Mutating an antibody against an actinomycete carrier domain

A serine in an Asp-Ser-Leu motif, at the start of a helix, marks this site on a carrier domain-containing protein from Actinomycetes. In carrier domains, such a serine typically bears the phosphopantetheine arm.

Target: MTSADWPDDFEKAVRQHLPLLADGTALTSEASLLALGLDSLATVGLLVEVEETFAVQFPDEDLRAETFATPATLWAVVVRLRDGAAT

Starting antibody Fv: VH: EVQLVESGGGLVKPGGSLRLSCAASGFTFSDDSMHWVRQAPGKGLEWVSSIDSDGDIIYYADSVKGRFTISRDNSGNSLFLQMNSLRVEDTAVYYCARGTEEDDDGRISYTMVNWGQGTLVTVSS VL: QSVLTQTPSASGTPGQRVTISCSGSRSSMRLLYIYWFQQFPGAAPQLLIYRNDERASGVPARFSGSKSDTSASLAISGLRSEDEAHYYCAAGAFFHLDYVFGGGTKVTVL

The two are predicted to dock like this:
Amino acid sequence: MTSADWPDDFEKAVRQHLPLLADGTALTSEASLLALGLDSLATVGLLVEVEETFAVQFPDEDLRAETFATPATLWAVVVRLRDGAAT
Amino acid sequence: EVQLVESGGGLVKPGGSLRLSCAASGFTFSDDSMHWVRQAPGKGLEWVSSIDSDGDIIYYADSVKGRFTISRDNSGNSLFLQMNSLRVEDTAVYYCARGTEEDDDGRISYTMVNWGQGTLVTVSS
Amino acid sequence: QSVLTQTPSASGTPGQRVTISCSGSRSSMRLLYIYWFQQFPGAAPQLLIYRNDERASGVPARFSGSKSDTSASLAISGLRSEDEAHYYCAAGAFFHLDYVFGGGTKVTVL
Repeated sequence: MTSADWPDDFEKAVRQHLPLLADGTALTSEASLLALGLDSLATVGLLVEVEETFAVQFPDEDLRAETFATPATLWAVVVRLRDGAAT
Repeated sequence: EVQLVESGGGLVKPGGSLRLSCAASGFTFSDDSMHWVRQAPGKGLEWVSSIDSDGDIIYYADSVKGRFTISRDNSGNSLFLQMNSLRVEDTAVYYCARGTEEDDDGRISYTMVNWGQGTLVTVSS
Repeated sequence: QSVLTQTPSASGTPGQRVTISCSGSRSSMRLLYIYWFQQFPGAAPQLLIYRNDERASGVPARFSGSKSDTSASLAISGLRSEDEAHYYCAAGAFFHLDYVFGGGTKVTVL
């Protein structure tokens, strides 16, 4: 999944919590969030911002390492939760 | 028996440097994360820095970023903390701690299961 | 600046149950493992509870941990004079190596 497959407000939220991602550098779908500086506090902040921005709540089974591995894995959970809420 | 022995503490002036060491024994050092935690006299515990088993993933508290460098020597069973540009507020007992990893269905924890007895760093003019 | 807030003191008489709380926000608590450490004067901290509610090896069953949406608790049932110490909660998010400590609670046995 590329950055073109998520909204600008998702990209902004993720970038704000990645201190090792230089301004102007592309956020690729397979980029390691951990390697880009995501720590405990930043993970909490990112979760809060994503939940507020997209009006979703992550259930406990999605609060795990794989979810926060890359932008693509995080975005996939958001998409799934919005689709589930529509039913 | 797990043992962690810190050394290298002492009296240093502001702006100075110290290098702390932690000698480990009684476990497979290269399997575990390692951590530095400090405690100023009469105060609570403050996490300082952590390093994973391979030395690839390193975290620092904001209060020490750019001044402290954590490292490890897995062949010598040793953990280090290079402390530069020391300030009076860095005065504390510094503990090293062994962290063991547990993975529960993608929920990974690192537990500080063993602690050394600490080494005192005093930063004073 | 602390994510985790502890009251500075708690007290009880021998045989009583004492509960120590460690408060955070709802969002932060869902991502965190909570740990509890005991520290006697002049000694290094010792692990009591890890992963919210699991007792470390050798820790008596009268120590128990719990976690809710906004707080974590350490309960000491059957309080004994040797339980007089400082108790620290600590937290780290799943899969991260960084931590935050609460400010500590001094437990006094009357």

All structures here were predicted, and each outcome was inferred from them rather than measured. Antibody residues are labelled heavy or light and numbered sequentially along each chain; unlabelled residues belong to the target. Each round mutated the parent, the best design so far.

Round 1. Light R30P + light G92L: probably a far worse binder. In CDR-L1, light R30 had formed a salt bridge with E51, hydrogen-bonded to the F58 backbone and packed against L63. Proline, short and uncharged, held no steady contact, which plausibly explains much of the decline. Light 92, in CDR-L3, only grazed S40 before and after.

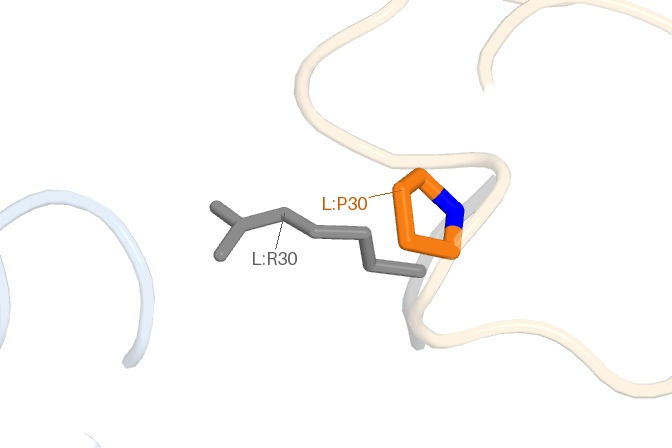
Light R30P, with the old side chain in gray overlaid on the new pose in orange; target residues, blue in these close-ups, are too distant to appear. Dashes in these pictures mark polar contacts in a single prediction; a bond that most other predictions lack is treated as absent in the text.

Round 2. There was reason to expect that heavy I57Q + heavy Y59H + heavy R107F + light L31I would weaken binding. Light L31 had nestled against T43, V44, L47 and L63; isoleucine, which branches nearer the backbone, missed L47. In CDR-H3, heavy F107 traded a hydrogen bond to the D60 backbone for packing on L63 and R64. Either change could have mattered, while the CDR-H2 mutations left contacts much as before.

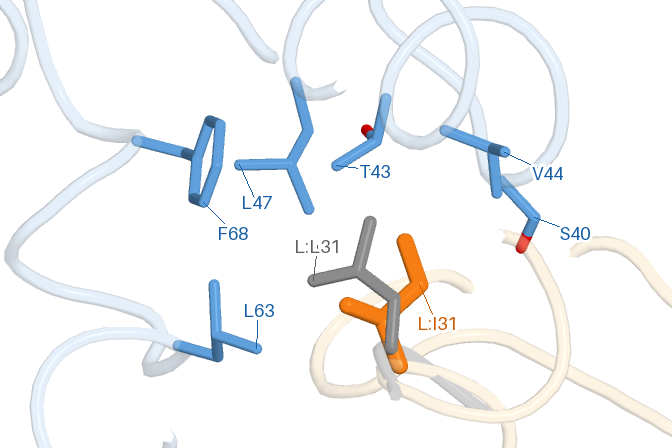
Light L31I with S40, T43, V44, L47, L63 and F68.

Round 3. Introducing heavy Y59W + light D98N brought a large decline in predicted binding. Light D98, in CDR-L3, sat near the like-charged D39, so a neutral amide might have seemed helpful. But aspartate had packed on S40 and hydrogen-bonded to both its backbone and its side chain, and asparagine kept only the side-chain bond. That loss may have outweighed any relief, although heavy W59, newly reaching L34, could share responsibility.

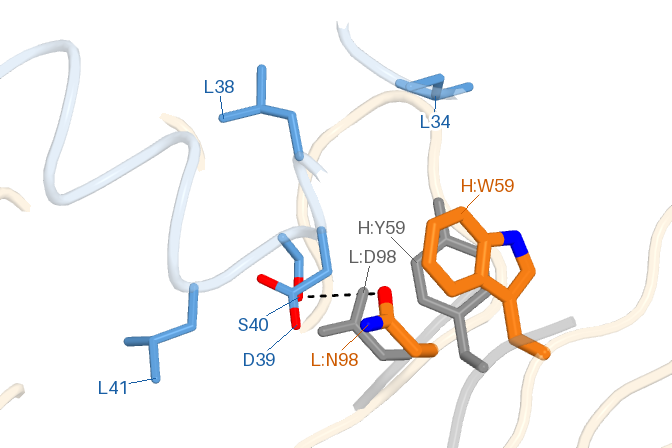
Light D98N and heavy Y59W with L34, L38, D39, S40 and L41.

Round 4. Predicted affinity after heavy S53D + light I34V + light G92S + light F95Q stayed about level with the parent, which was retained. Light F95 had lain against R64, A65 and F68, whereas glutamine touched only A65. Light S92 merely brushed S40, and the other mutated positions made no steady contact. The aromatic ring seemed dispensable, perhaps because neighbouring light F94 gained packing on A65.

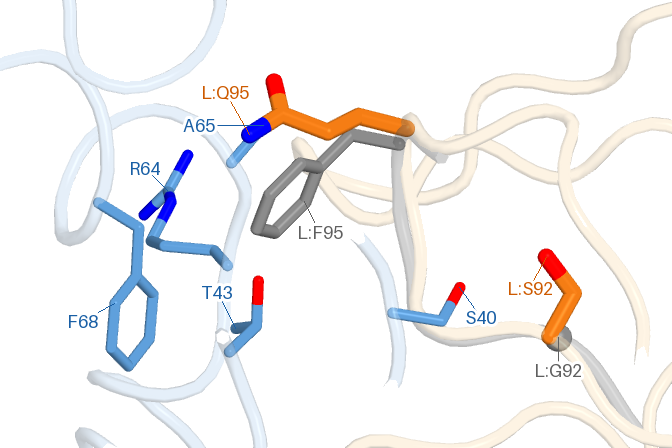
Light F95Q and light G92S with S40, T43, R64, A65 and F68.

Round 5. Light R30F + light G92S + light A93F + light F95Y: probably a worse binder. Light F93 extended its packing from S40 to T43 and V44, and light Y95 settled on L63 and R64. However, light F30 lost all the arginine's contacts, and the pose shifted, breaking the heavy D105 salt bridge with R64. As in round 1, removing light R30 was a likely cost.

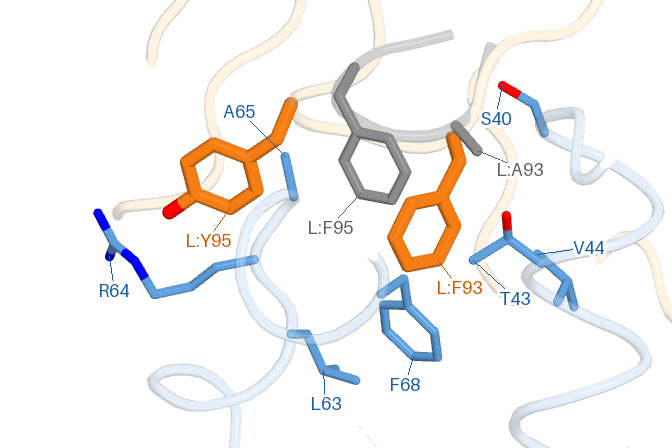
Light A93F and light F95Y with S40, T43, V44, L63, R64, A65 and F68.

Round 6. Light G92S + light H96N was expected to strengthen binding, and this design became the parent. The smaller light N96 preserved histidine's hydrogen bond to the L38 backbone but gave up the one to T43. Heavy Y59 now also bonded to the L38 backbone, and light R30 gained a salt bridge with D60. Asparagine may have let the loops seat better, though its effect was not separated from the serine's.

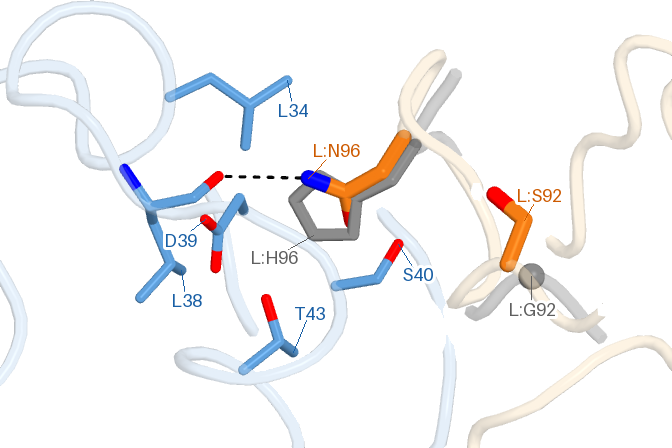
Light H96N and light G92S with L34, L38, D39, S40 and T43.

Round 7. Adding heavy I57L + light S28L + light F95N + light L97I improved predicted binding and gave a new parent. Heavy L57 packed on L34 and light L28 on V44, where their predecessors had made little or no contact. Covering these hydrophobic side chains plausibly helped. Light N95 kept only A65 from the ring's broad footprint, echoing round 4, and light 97 remained out of contact.

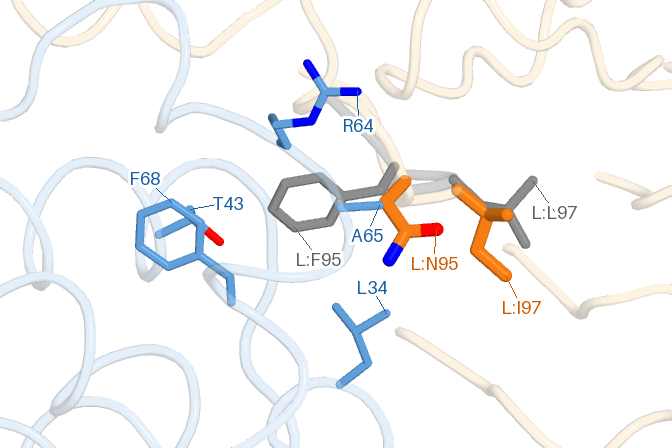
Light F95N and light L97I with L34, T43, R64, A65 and F68.

Round 8. Relative to the parent, modelled affinity following heavy G106W + light L28H was essentially maintained, and neither mutation was kept. Tryptophan preserved the glycine's backbone hydrogen bond with A65 and added packing on E61 and R64, while heavy D105 lost a bond to R64. Light H28 still touched V44. Extra bulk against flexible, charged side chains apparently offered little.

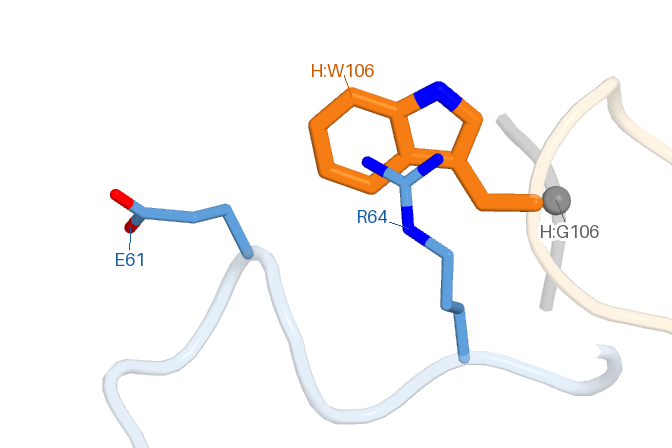
Heavy G106W with E61 and R64.

Round 9. Heavy Y59D + light S92F: probably a far worse binder. Heavy Y59 had hydrogen-bonded to the backbones of L34 and L38 and lain along G37, L38 and D39. Aspartate surrendered all this and placed a negative charge beside D39, a likely penalty. Light F92 made no steady contact, and neighbouring light A93 lost its backbone bond to S40.

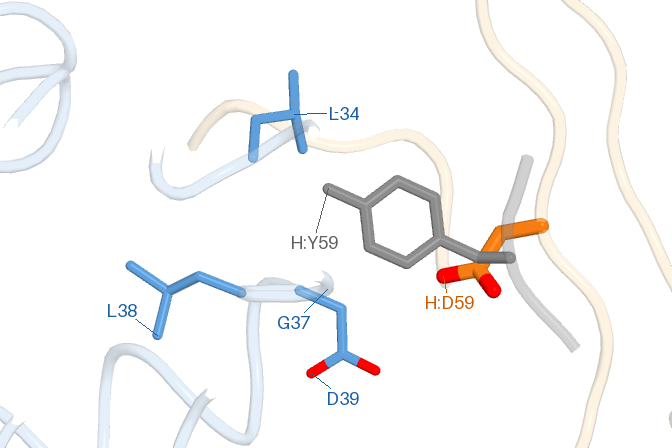
Heavy Y59D with L34, G37, L38 and D39.

Round 10. There were grounds to expect much weaker binding from heavy L57F + heavy Y59N + heavy G106Y + light L31P. Heavy N59 scarcely reached D39, so the tyrosine's contacts vanished even without charge repulsion. Light P31 retained V44 and L47 but lost T43, L63 and F68. These losses seemed the likeliest causes, since heavy F57 still packed on L34 and heavy Y106 still bonded to A65.

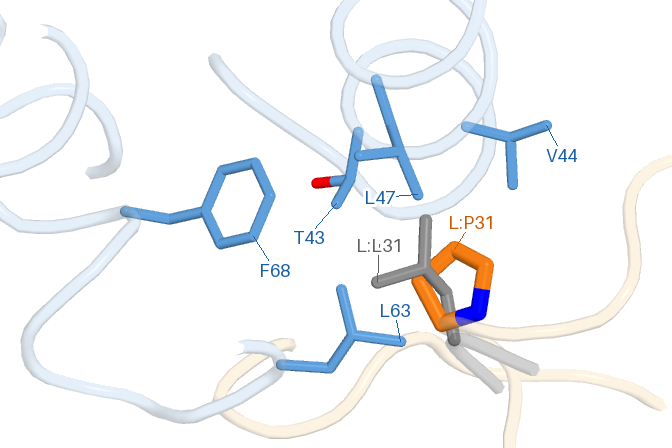
Light L31P with T43, V44, L47, L63 and F68.

Round 11. With heavy R107K + light N96W came a steep fall in predicted binding. Heavy R107 had bonded to the L63 backbone and packed on R64; lysine hardly touched L63. Light W96 packed on L34, L38, D39 and S40 and bonded to T43, yet lost asparagine's bond to the L38 backbone. Heavy Y59 also lost its bond to L34, suggesting that the large ring disturbed a close fit.

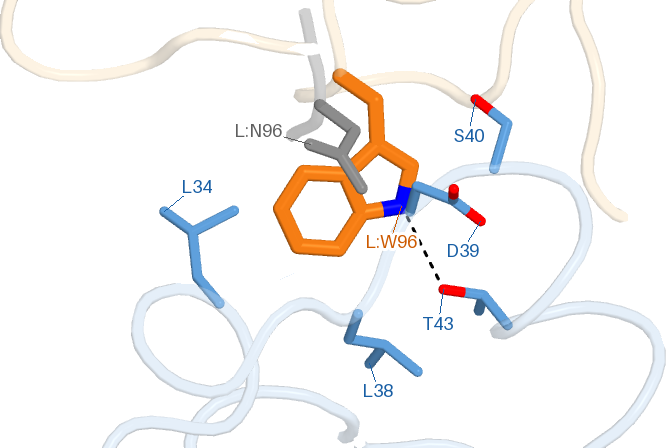
Light N96W with L34, L38, D39, S40 and T43.

Round 12. Computed affinity after light L28I + light L32W decreased against the parent. Light I28 stayed on V44. Light L32 had packed on S40, and tryptophan added L41, V44 and a hydrogen bond to the S40 backbone. Light R30 lost its salt bridge with D60, but the contacts did not clearly explain the decline.

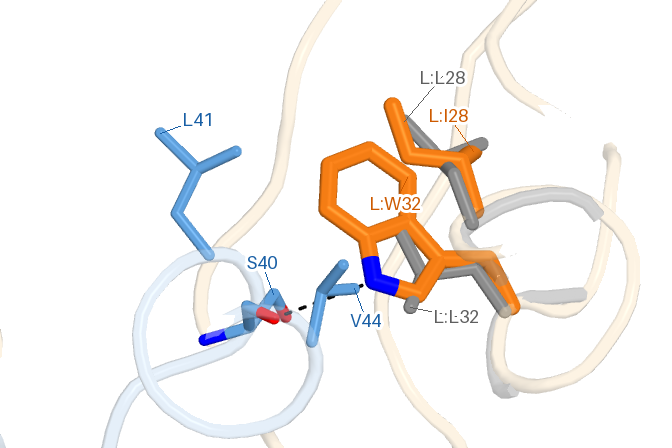
Light L32W and light L28I with S40, L41 and V44.

Round 13. Heavy G106A + light S92P + light N95S + light D98Q: probably a far worse binder. The complex could not be modelled reliably, so the new contacts were unknown. Lengthening light D98 may have broken its hold on S40, or proline may have distorted CDR-L3.

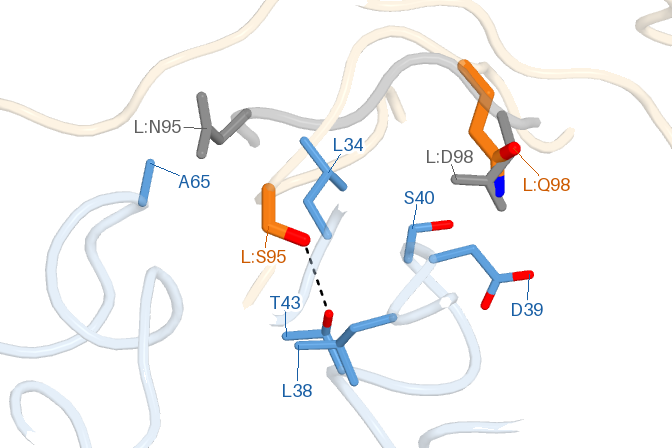
Light D98Q and light N95S with L34, L38, D39, S40, T43 and A65, in an uncertain pose.

Round 14. Heavy T100V + light A93K gave reason to expect stronger binding, and both were carried forward. Light K93 kept alanine's packing and backbone bond at S40, and its longer chain also reached T43. Heavy 100 made no steady contact either way. The contacts explained the gain only partly, as heavy D105 and G106 lost their backbone bonds and light R30 lost its salt bridge with E51.

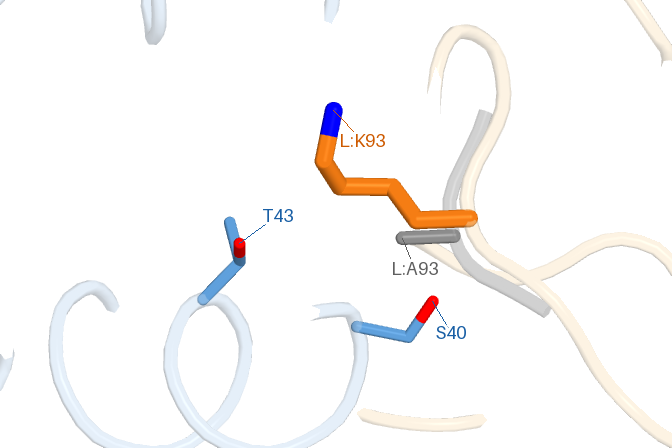
Light A93K with S40 and T43.

Round 15. Introducing light K93H + light V100P produced a large drop in predicted binding. Light H93 still contacted S40 and T43, and light P100 still packed on L41. Light R30 regained E51, while heavy Y59 lost packing on L38. Such modest changes did not account for the drop, though proline may have strained the base of CDR-L3.

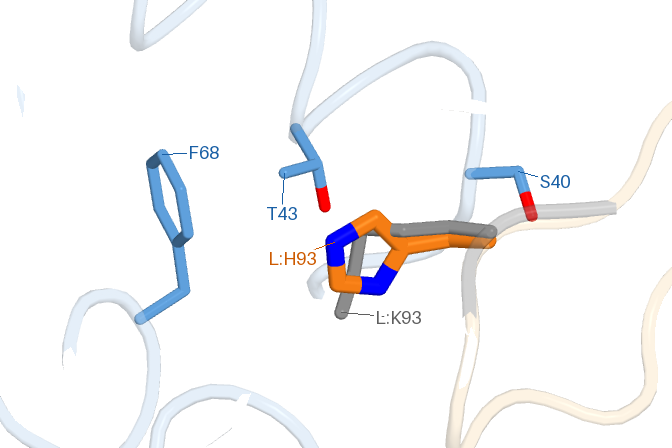
Light K93H with S40, T43 and F68.

The best design came from round 14. It had a confidently modelled interface and was predicted to bind far better than the start. It carried heavy I57L + T100V and light S28L + G92S + A93K + F95N + H96N + L97I.

Final sequence: VH: EVQLVESGGGLVKPGGSLRLSCAASGFTFSDDSMHWVRQAPGKGLEWVSSIDSDGDLIYYADSVKGRFTISRDNSGNSLFLQMNSLRVEDTAVYYCARGVEEDDDGRISYTMVNWGQGTLVTVSS VL: QSVLTQTPSASGTPGQRVTISCSGSRSLMRLLYIYWFQQFPGAAPQLLIYRNDERASGVPARFSGSKSDTSASLAISGLRSEDEAHYYCAASKFNNIDYVFGGGTKVTVL

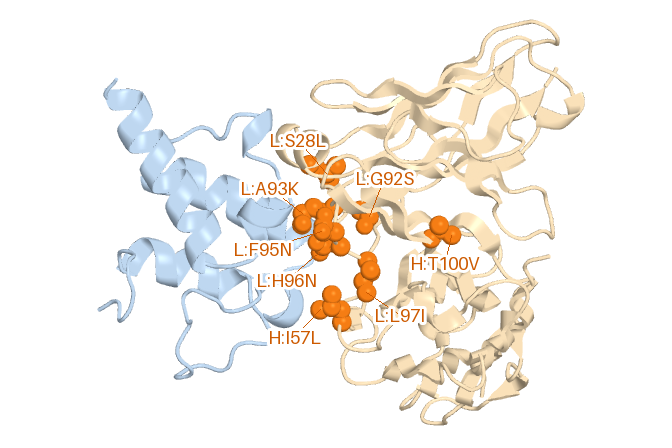
The final complex, with the target in pale blue, the antibody in pale orange and the mutated side chains as orange spheres.

Because mutations always came in groups, the preferences at individual positions remain inferences. Around S40, the predictions favored polar partners: light D98 bonding to the serine despite nearby D39, the backbone of light K93 doing likewise, and compact light N96 and aromatic heavy Y59 bonding to the L38 backbone. On the hydrophobic surfaces they favored leucines, with light L31 against V44, L47, L63 and F68, heavy L57 on L34 and, less strictly, light L28 on V44. Along the loop from F58 to L63, they favored arginines at light 30 and heavy 107, long enough to reach the backbone and, for light R30, the charge of D60. Light 95 needed no ring.

The predictions argued against replacing heavy Y59, light R30, light L31 or light D98, against prolines in the light-chain loops, and against bulky rings at light 32, 92, 93 or 96, even where these touched more of the target.